The binder covers a patch of strands and loops on the bulb-type lectin domain of S-locus-specific glycoprotein BS29-2 from Brassica oleracea var. alboglabra, where aromatic and aliphatic side chains mix with polar and charged ones.

The target: TLSSIESLKISNSRTLVSPGNVLELGFFRTPSSSRWYLGMWYKKLSERTYVWVANRDNPLSCSIGTLKISNMNLVLLDHSNKSLWSTNHTRGNERSPVVAELLANGNFVLRDSNKNDRSGFLW

The starting binder, a nanobody: QLQLVESGGGLVQAGGSMRLSCAASGSVNSIVVGWHRQAPGKQRELVAAIINGKPYYDDSVKGRFTISRDNTKNTVYLQMNSLKVEDTAVYYCARRLSPERPLFYWGQGTQVTVSS

Computed backbone of the complex, before any changes:
Amino acid sequence: TLSSIESLKISNSRTLVSPGNVLELGFFRTPSSSRWYLGMWYKKLSERTYVWVANRDNPLSCSIGTLKISNMNLVLLDHSNKSLWSTNHTRGNERSPVVAELLANGNFVLRDSNKNDRSGFLW
Amino acid sequence: QLQLVESGGGLVQAGGSMRLSCAASGSVNSIVVGWHRQAPGKQRELVAAIINGKPYYDDSVKGRFTISRDNTKNTVYLQMNSLKVEDTAVYYCARRLSPERPLFYWGQGTQVTVSS
């Protein structure tokens, strides 16, 4: 999980991994460019093939990027703190703590950290 | 709401063959389709997937299993040959429809049991 006080950064190479080591979510760079993306792939496949890309149309132009929770939404920030991608939901109680989680079924969700079922899903 | 229904499972002797089918309840475009399995007491694991039209396989099944799809029938298949006792599991199909959300839809599962 990714809590509201944590972040994924290109610089720390941190990823989220689903239970059972099936799916992995993190930053990647295309081999032929300096463009960076946030995406998801099957962890065990020898040929890495992306099943989701958050900022497909808005690549990071350099190796500085941050995924974090801001105002109950996931936001992907570039080197200038410009948002390149966000969940942009309006659900939930602004006082409830929020976590991002890569579930065993492969779904990447935002949820109320106090609710462990579908009733807590915000995105 | 999309429903996925697996069929074709059952009991088979080791060395045998079986074909699983996964039908979708409506006409949908799926950018990822796949088969996963869960053996008793273990986590669900990937078996095979078609991602952007290309098939990929877990090493444990490569050369024995073949994933395919028929878009006119909205159906995904898994042909399983040279079955081993280790292939015993509940097999689930999964689909991802939208590039905007990392969200998978899952079927109910079909039991495959391989006896020695």
């Amino acid at each position: 999980t990714l809590s509201s006080i944590e972040s994924l950064k290109i610089s720390n190479s941190r990823t989220l991994v689903s239970p059972g080591n099936v799916l992995e979510l993190g930053f990647f760079r295309t081999p032929s460019s300096s463009r960076w993306y946030l995406g998801m792939w099957y962890k065990k496949l020898s040929e890495r093939t992306y099943v989701w890309v958050a900022n497909r149309d808005n690549p990071l132009s350099c190796s500085i990027g941050t995924l974090k929770i801001s105002n109950m939404n996931l936001v992907l920030l570039d080197h200038s703190n410009k948002s390149l991608w966000s969940t942009n939901h309006t659900r939930g109680n602004e006082r409830s703590p929020v976590v991002a989680e890569l579930l065993a079924n492969g779904n990447f969700v935002l949820r109320d950290s106090n609710k462990n079922d579908r009733s807590g899903f915000l995105w | 709401q999309l429903q996925l229904v697996e069929s074709g499972g059952g009991l088979v002797q080791a060395g045998g063959s079986m074909r699983l089918s996964c039908a979708a309840s409506g006409s949908v475009n799926s950018i990822v389709v796949g088969w996963h399995r869960q053996a008793p007491g273990k986590q669900r694991e990937l078996v095979a997937a078609i991602i952007n039209g290309k098939p990929y396989y877990d090493d444990s099944v490569k050369g024995r299993f073949t994933i395919s799809r028929d878009n006119t029938k909205n159906t995904v298949y898994l042909q399983m040959n040279s079955l081993k006792v280790e292939d015993t599991a509940v097999y689930y199909c999964a689909r991802r429809l939208s590039p905007e959300r990392p969200l998978f839809y899952w079927g109910q599962g079909t039991q495959v049991t391989v006896s020695s």

All structures and binding outcomes here are computer predictions, not measurements. Numbering is sequential along each chain, not by an antibody scheme. Residues belong to the binder unless marked as the target's, and CDR1, CDR2 and CDR3 are its variable loops. Each round mutates the current lead, initially the starting binder.

Q: Tyr56 in CDR2 touches target Leu45, Glu47 and Thr49. In CDR3, Pro102 meets target Trp52, Phe108 and Trp123, and Phe104 meets target Gly106 and Asn107. Do Y56H, P102L and F104Q weaken or strengthen the grip?

A: Neither, the predicted grip is essentially unchanged, and the current lead stays. His56 lets go of target Glu47, Leu102 loses a backbone hydrogen bond to target Phe108, and Gln104 bonds to target Asn105. Gains may offset losses.

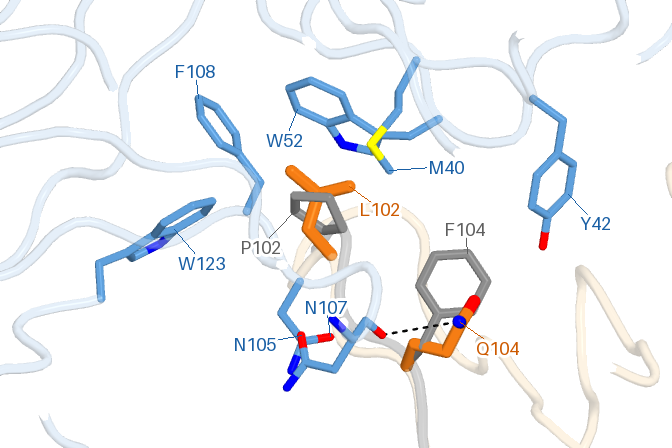
P102L and F104Q near target Trp52, Asn105 and Phe108, with old side chains gray, new ones orange and target residues blue. The close-ups each come from a single predicted structure, whose polar contacts are dashed; the text goes by what most predictions agree on, which may be fewer bonds.

Q: Val32 in CDR1 touches target Val51, while CDR3's Pro99 meets target Trp52 and Arg56, and Leu103 meets target Asn107. Do V32K, P99N and L103F cost any binding?

A: Yes, predicted binding falls, so they are dropped. Asn99 leaves target Arg56, and framework His36 leaves target Tyr42. Lysine's charge may also suit the nonpolar target Val51 poorly.

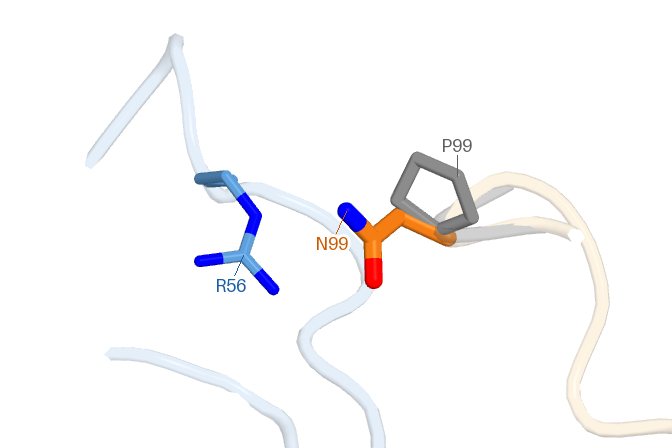
P99N beside target Arg56.

Q: In CDR2, Ala49 grazes target Tyr42 and Asp58 forms a salt bridge with target Lys44. CDR3's Glu100 brushes the target tryptophans that Pro102 rests against. Do A49V, D58E, E100W and P102Y make a weaker binder?

A: Yes, it is predicted to be weaker and is set aside. Val49 engages target Tyr42 and Trp100 reaches target Arg56 and Asp57, but losing the salt bridge and the hold on target Phe108 probably outweighs this.

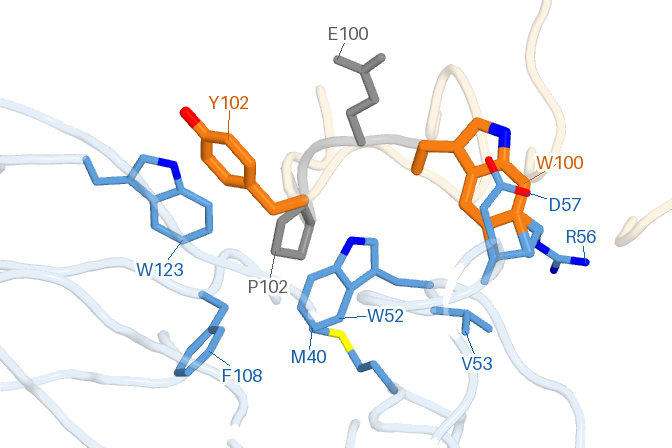
P102Y and E100W with target Trp52, Arg56, Asp57 and Phe108.

Q: CDR2's Ile51 touches target Tyr42, Thr49 and Val51. CDR3's Arg96 bonds to target Val51's backbone and, like Pro99 and Glu100, borders target Trp52. Do I51S, R96Y, P99L and E100Y loosen or tighten the grip?

A: They greatly loosen the predicted grip and are discarded. The binder cannot be placed reliably, so contacts offer no explanation.

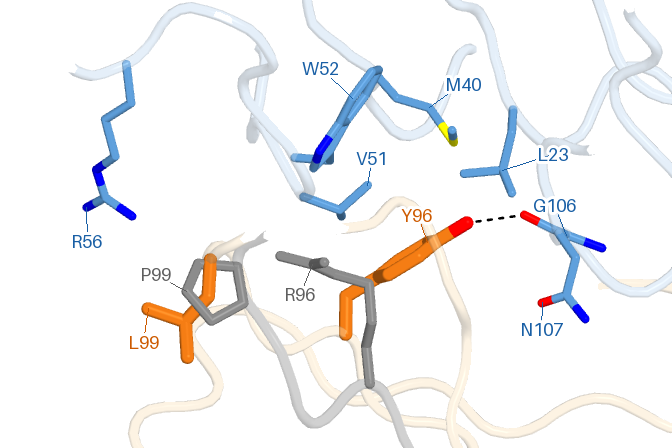
R96Y and P99L with target Val51, Trp52 and Arg56.

Q: Asp58 pairs with target Lys44, Arg96 meets target Val51 and Trp52, CDR3's Arg101 lies against target Trp123, and Phe104 against target Gly106. Do D58W, R96M, R101F and F104N cost us anything?

A: Yes, much predicted binding is lost, and the current lead stands. The modelled arrangement is too uncertain to suggest a cause.

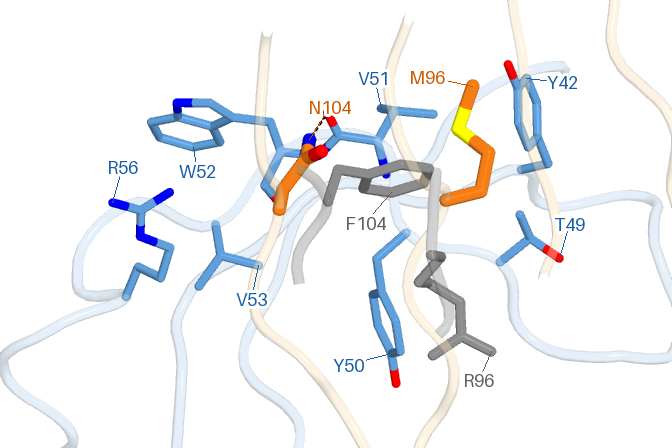
F104N and R96M near target Tyr42, Val51 and Trp52, with the old binder laid onto the new pose.

Q: Tyr56 touches target Leu45 and Glu47 and hydrogen-bonds to target Thr49, while Arg96 meets target Val51 and Trp52. Do Y56N and R96L make the binder weaker?

A: No, it is predicted to be far stronger and becomes the current lead. Asn56 retains only target Leu45, Leu96 rests against target Val51, and Phe104 gains target Leu23. Replacing a charge with leucine beside nonpolar surface plausibly helps, though neither mutation is tested alone.

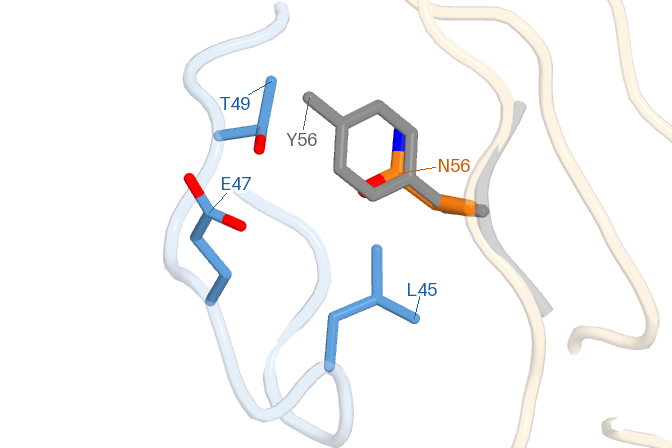
Y56N with target Leu45, Glu47 and Thr49.

Q: Arg101 now also bonds to target Trp123's backbone, and Pro102 sits among target Met40, Trp52 and Phe108. Do R101I and P102N weaken or strengthen the grip?

A: They weaken the predicted grip sharply and are dropped. Ile101 finds no lasting contact. Asn102 still bonds to target Phe108, but its polar amide may be costly to bury among aromatic rings.

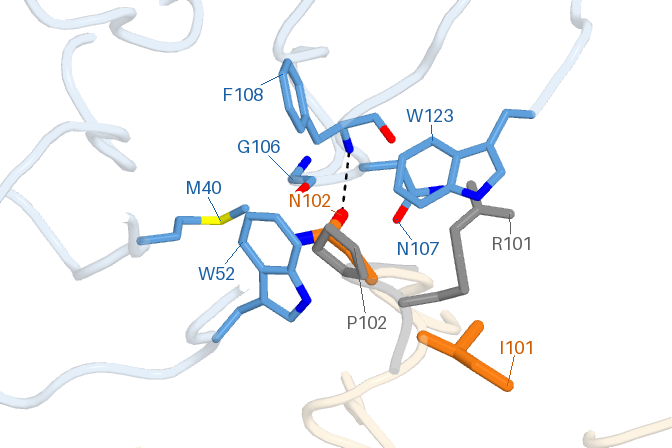
P102N and R101I with target Met40, Trp52, Phe108 and Trp123.

Q: Asp58 now only skims target Lys44 and Leu45, while Phe104 covers target Leu23 and Gly106. Is there a binding cost to D58Y and F104I?

A: Yes, a large predicted one, so neither is kept. Tyr58 meets target Lys44, but Ile104 misses target Leu23, Leu96 leaves target Val51, and Pro102 loses its backbone bond. Isoleucine may be too short to seat CDR3 as the ring does.

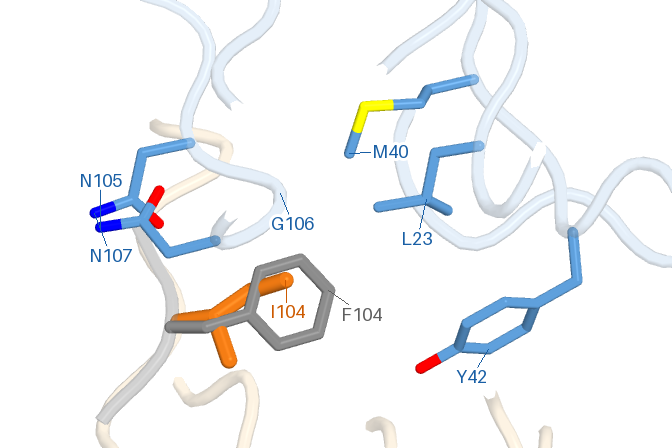
F104I with target Leu23, Gly106 and Asn107.

Q: CDR1's Ile31 grazes target Val51, and Arg101 holds target Trp123. Do I31L and R101Y give a weaker binder?

A: Yes, weaker as modelled, and the current lead stays. Leu31 has no stable partner, while Tyr101 touches target Trp123 without the hydrogen bond. Pro102 also leaves target Met40, suggesting a poorer loop fit.

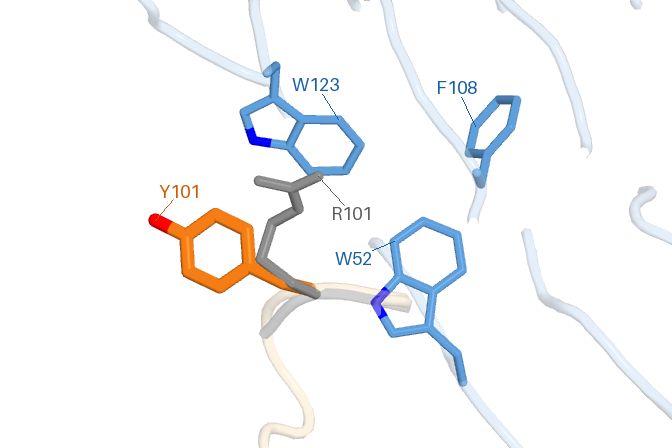
R101Y with target Trp52, Phe108 and Trp123.

Q: Val32 and Ile51 share target Val51, Arg101 holds target Trp123, and Leu103 touches target Asn107. Do V32W, I51F, R101L and L103Y loosen or tighten the grip?

A: They loosen the computed grip greatly and are discarded. Trp32 meets target Tyr42 and Phe51 keeps target Thr49, but both leave target Val51, and Leu101 leaves target Trp123. The rings at 32 and 51 may be too bulky.

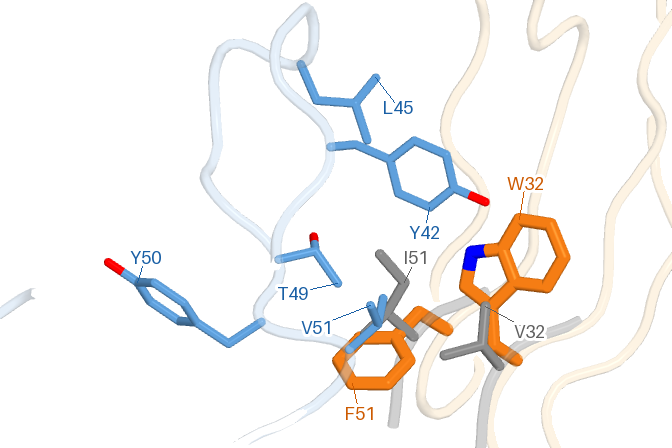
I51F and V32W with target Tyr42, Thr49 and Val51.

Q: Val32, Asp58, Arg101 and Phe104 border target Val51, Lys44, Trp123 and Leu23, respectively. Do V32S, D58E, R101Y and F104Y cost any binding?

A: Yes, predicted binding drops steeply, and none is kept. Tyr104 bonds to target Tyr42 but leaves target Leu23, Ser32 only brushes the surface, and Pro102 loses its backbone bond. Thinner nonpolar packing is a plausible cause.

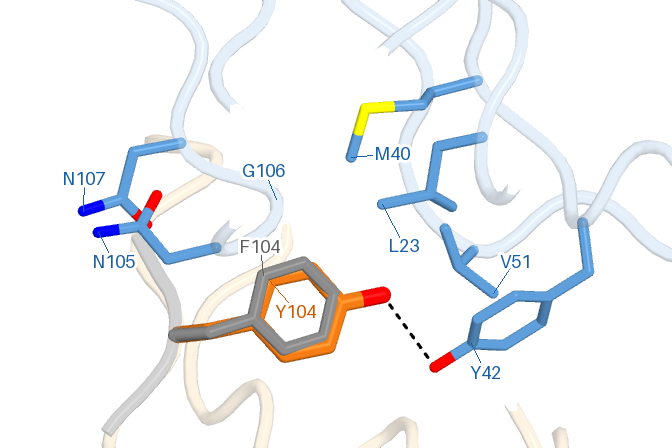
F104Y with target Leu23, Tyr42 and Gly106.

Q: Asp58 skims target Lys44 and Leu45, and Arg101 bonds to target Trp123. Do D58E and R101L make the binder weaker?

A: Yes, it is expected to be weaker, so both are dropped. Glu58 makes little contact, and Pro102 leaves target Met40. Leu101 touches target Trp123, but its side chain cannot hydrogen-bond, which may contribute.

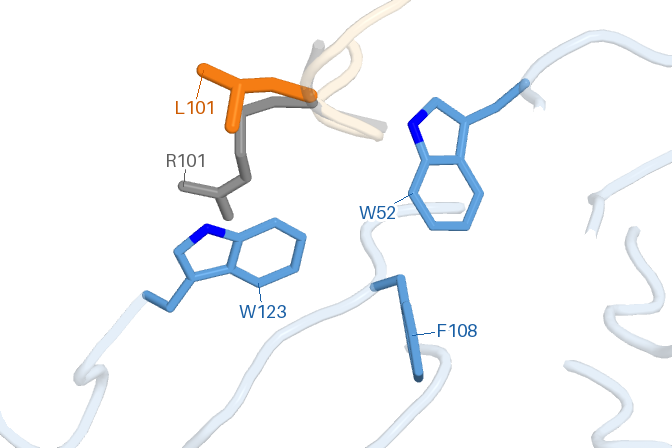
R101L with target Trp52, Phe108 and Trp123.

Q: CDR2's Asn52 grazes target Tyr50, Asn56 touches target Leu45, Leu103 meets target Asn107, and Phe104 covers target Leu23 and Gly106. Do N52R, N56H, L103R and F104W weaken or strengthen the grip?

A: They slightly strengthen the predicted grip and join the current lead. Arg52 bonds to target Tyr50's backbone, His56 adds target Thr49, and Trp104 adds target Tyr42 and a bond to target Gly106's backbone. Tryptophan offers both a broad ring and a hydrogen-bond donor, perhaps helping offset Arg103's fainter contact and Pro102's lost backbone bond.

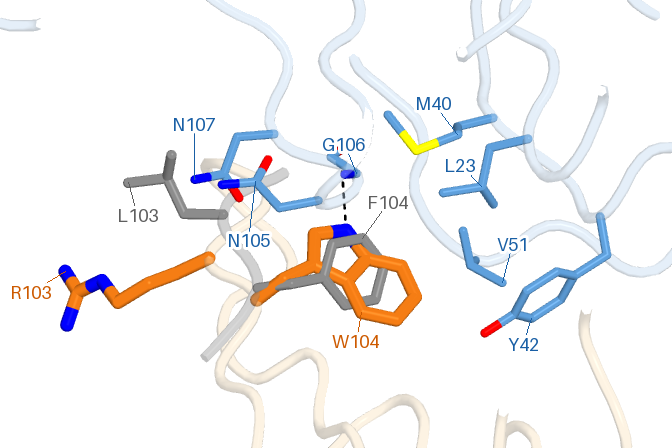
F104W and L103R with target Leu23, Tyr42, Gly106 and Asn107.

Q: CDR1's Val33 and CDR3's Leu97 have no lasting target contact, and Glu100 brushes target Trp52. Do V33M, L97P and E100D cost us anything?

A: No, predicted binding gains slightly, and all three enter the current lead. Asp100 forms a salt bridge with target Arg56, and Pro102 regains its backbone bond and target Trp123. Met33 and Pro97 stay off the interface, so any effect is presumably indirect, such as proline stiffening CDR3.

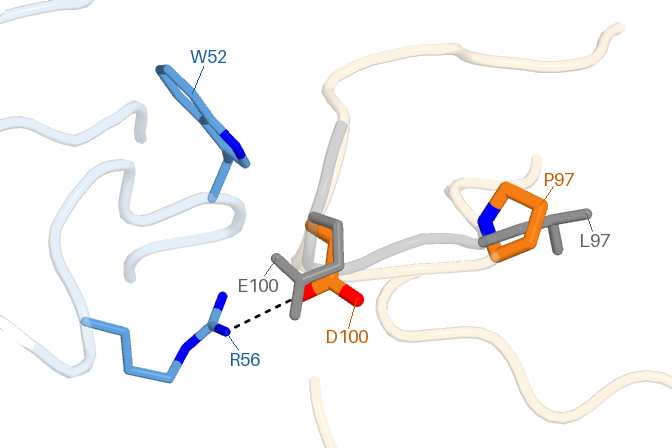
E100D and L97P with target Trp52 and Arg56.

Q: Arg52 bonds to target Tyr50, Pro99 to target Trp52, and Asp100 pairs with target Arg56. Do R52Y, P99D and D100Y make a weaker binder?

A: No, predicted binding is about the same, and the current lead stays. Asp99 takes over the salt bridge and Tyr52 also bonds to target Arg56, perhaps balancing losses such as Lys54's pairing with target Glu47.

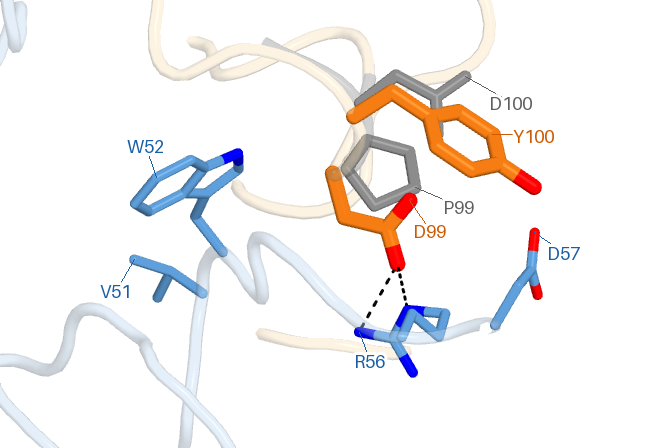
P99D and D100Y with target Trp52, Arg56 and Asp57.

The best design overall carries V33M, N52R, Y56H, R96L, L97P, E100D, L103R and F104W, and is predicted to bind far better than the start: QLQLVESGGGLVQAGGSMRLSCAASGSVNSIVMGWHRQAPGKQRELVAAIIRGKPHYDDSVKGRFTISRDNTKNTVYLQMNSLKVEDTAVYYCARLPSPDRPRWYWGQGTQVTVSS

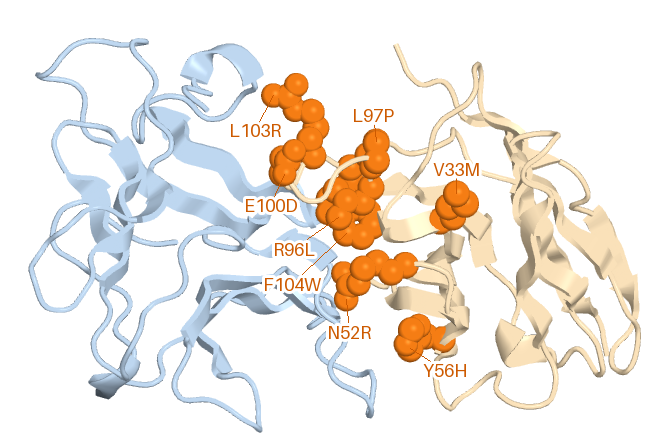
The whole final complex, with the target pale blue, the binder pale orange and side chains that differ from the start as orange spheres.

The predictions favor aliphatic side chains around target Val51, supplied by Ile31, Val32, Ile51 and Leu96, with His36, Leu46 and His56 covering target Tyr42 and Leu45. In CDR3 they favor Arg101 against target Trp123, Pro102 among the target's aromatic rings, and a large aromatic at 104 that reaches target Leu23. Polar contacts complete the site: Arg52 with target Tyr50's backbone, Lys54 with target Glu47, and an aspartate at 100, or possibly 99, with target Arg56.

They disfavor charged, tiny or bulky replacements for Val32, and every design that replaces Ile51, Asp58 or Arg101 fares worse. Because the mutations always come in groups, these preferences for single positions remain inferences.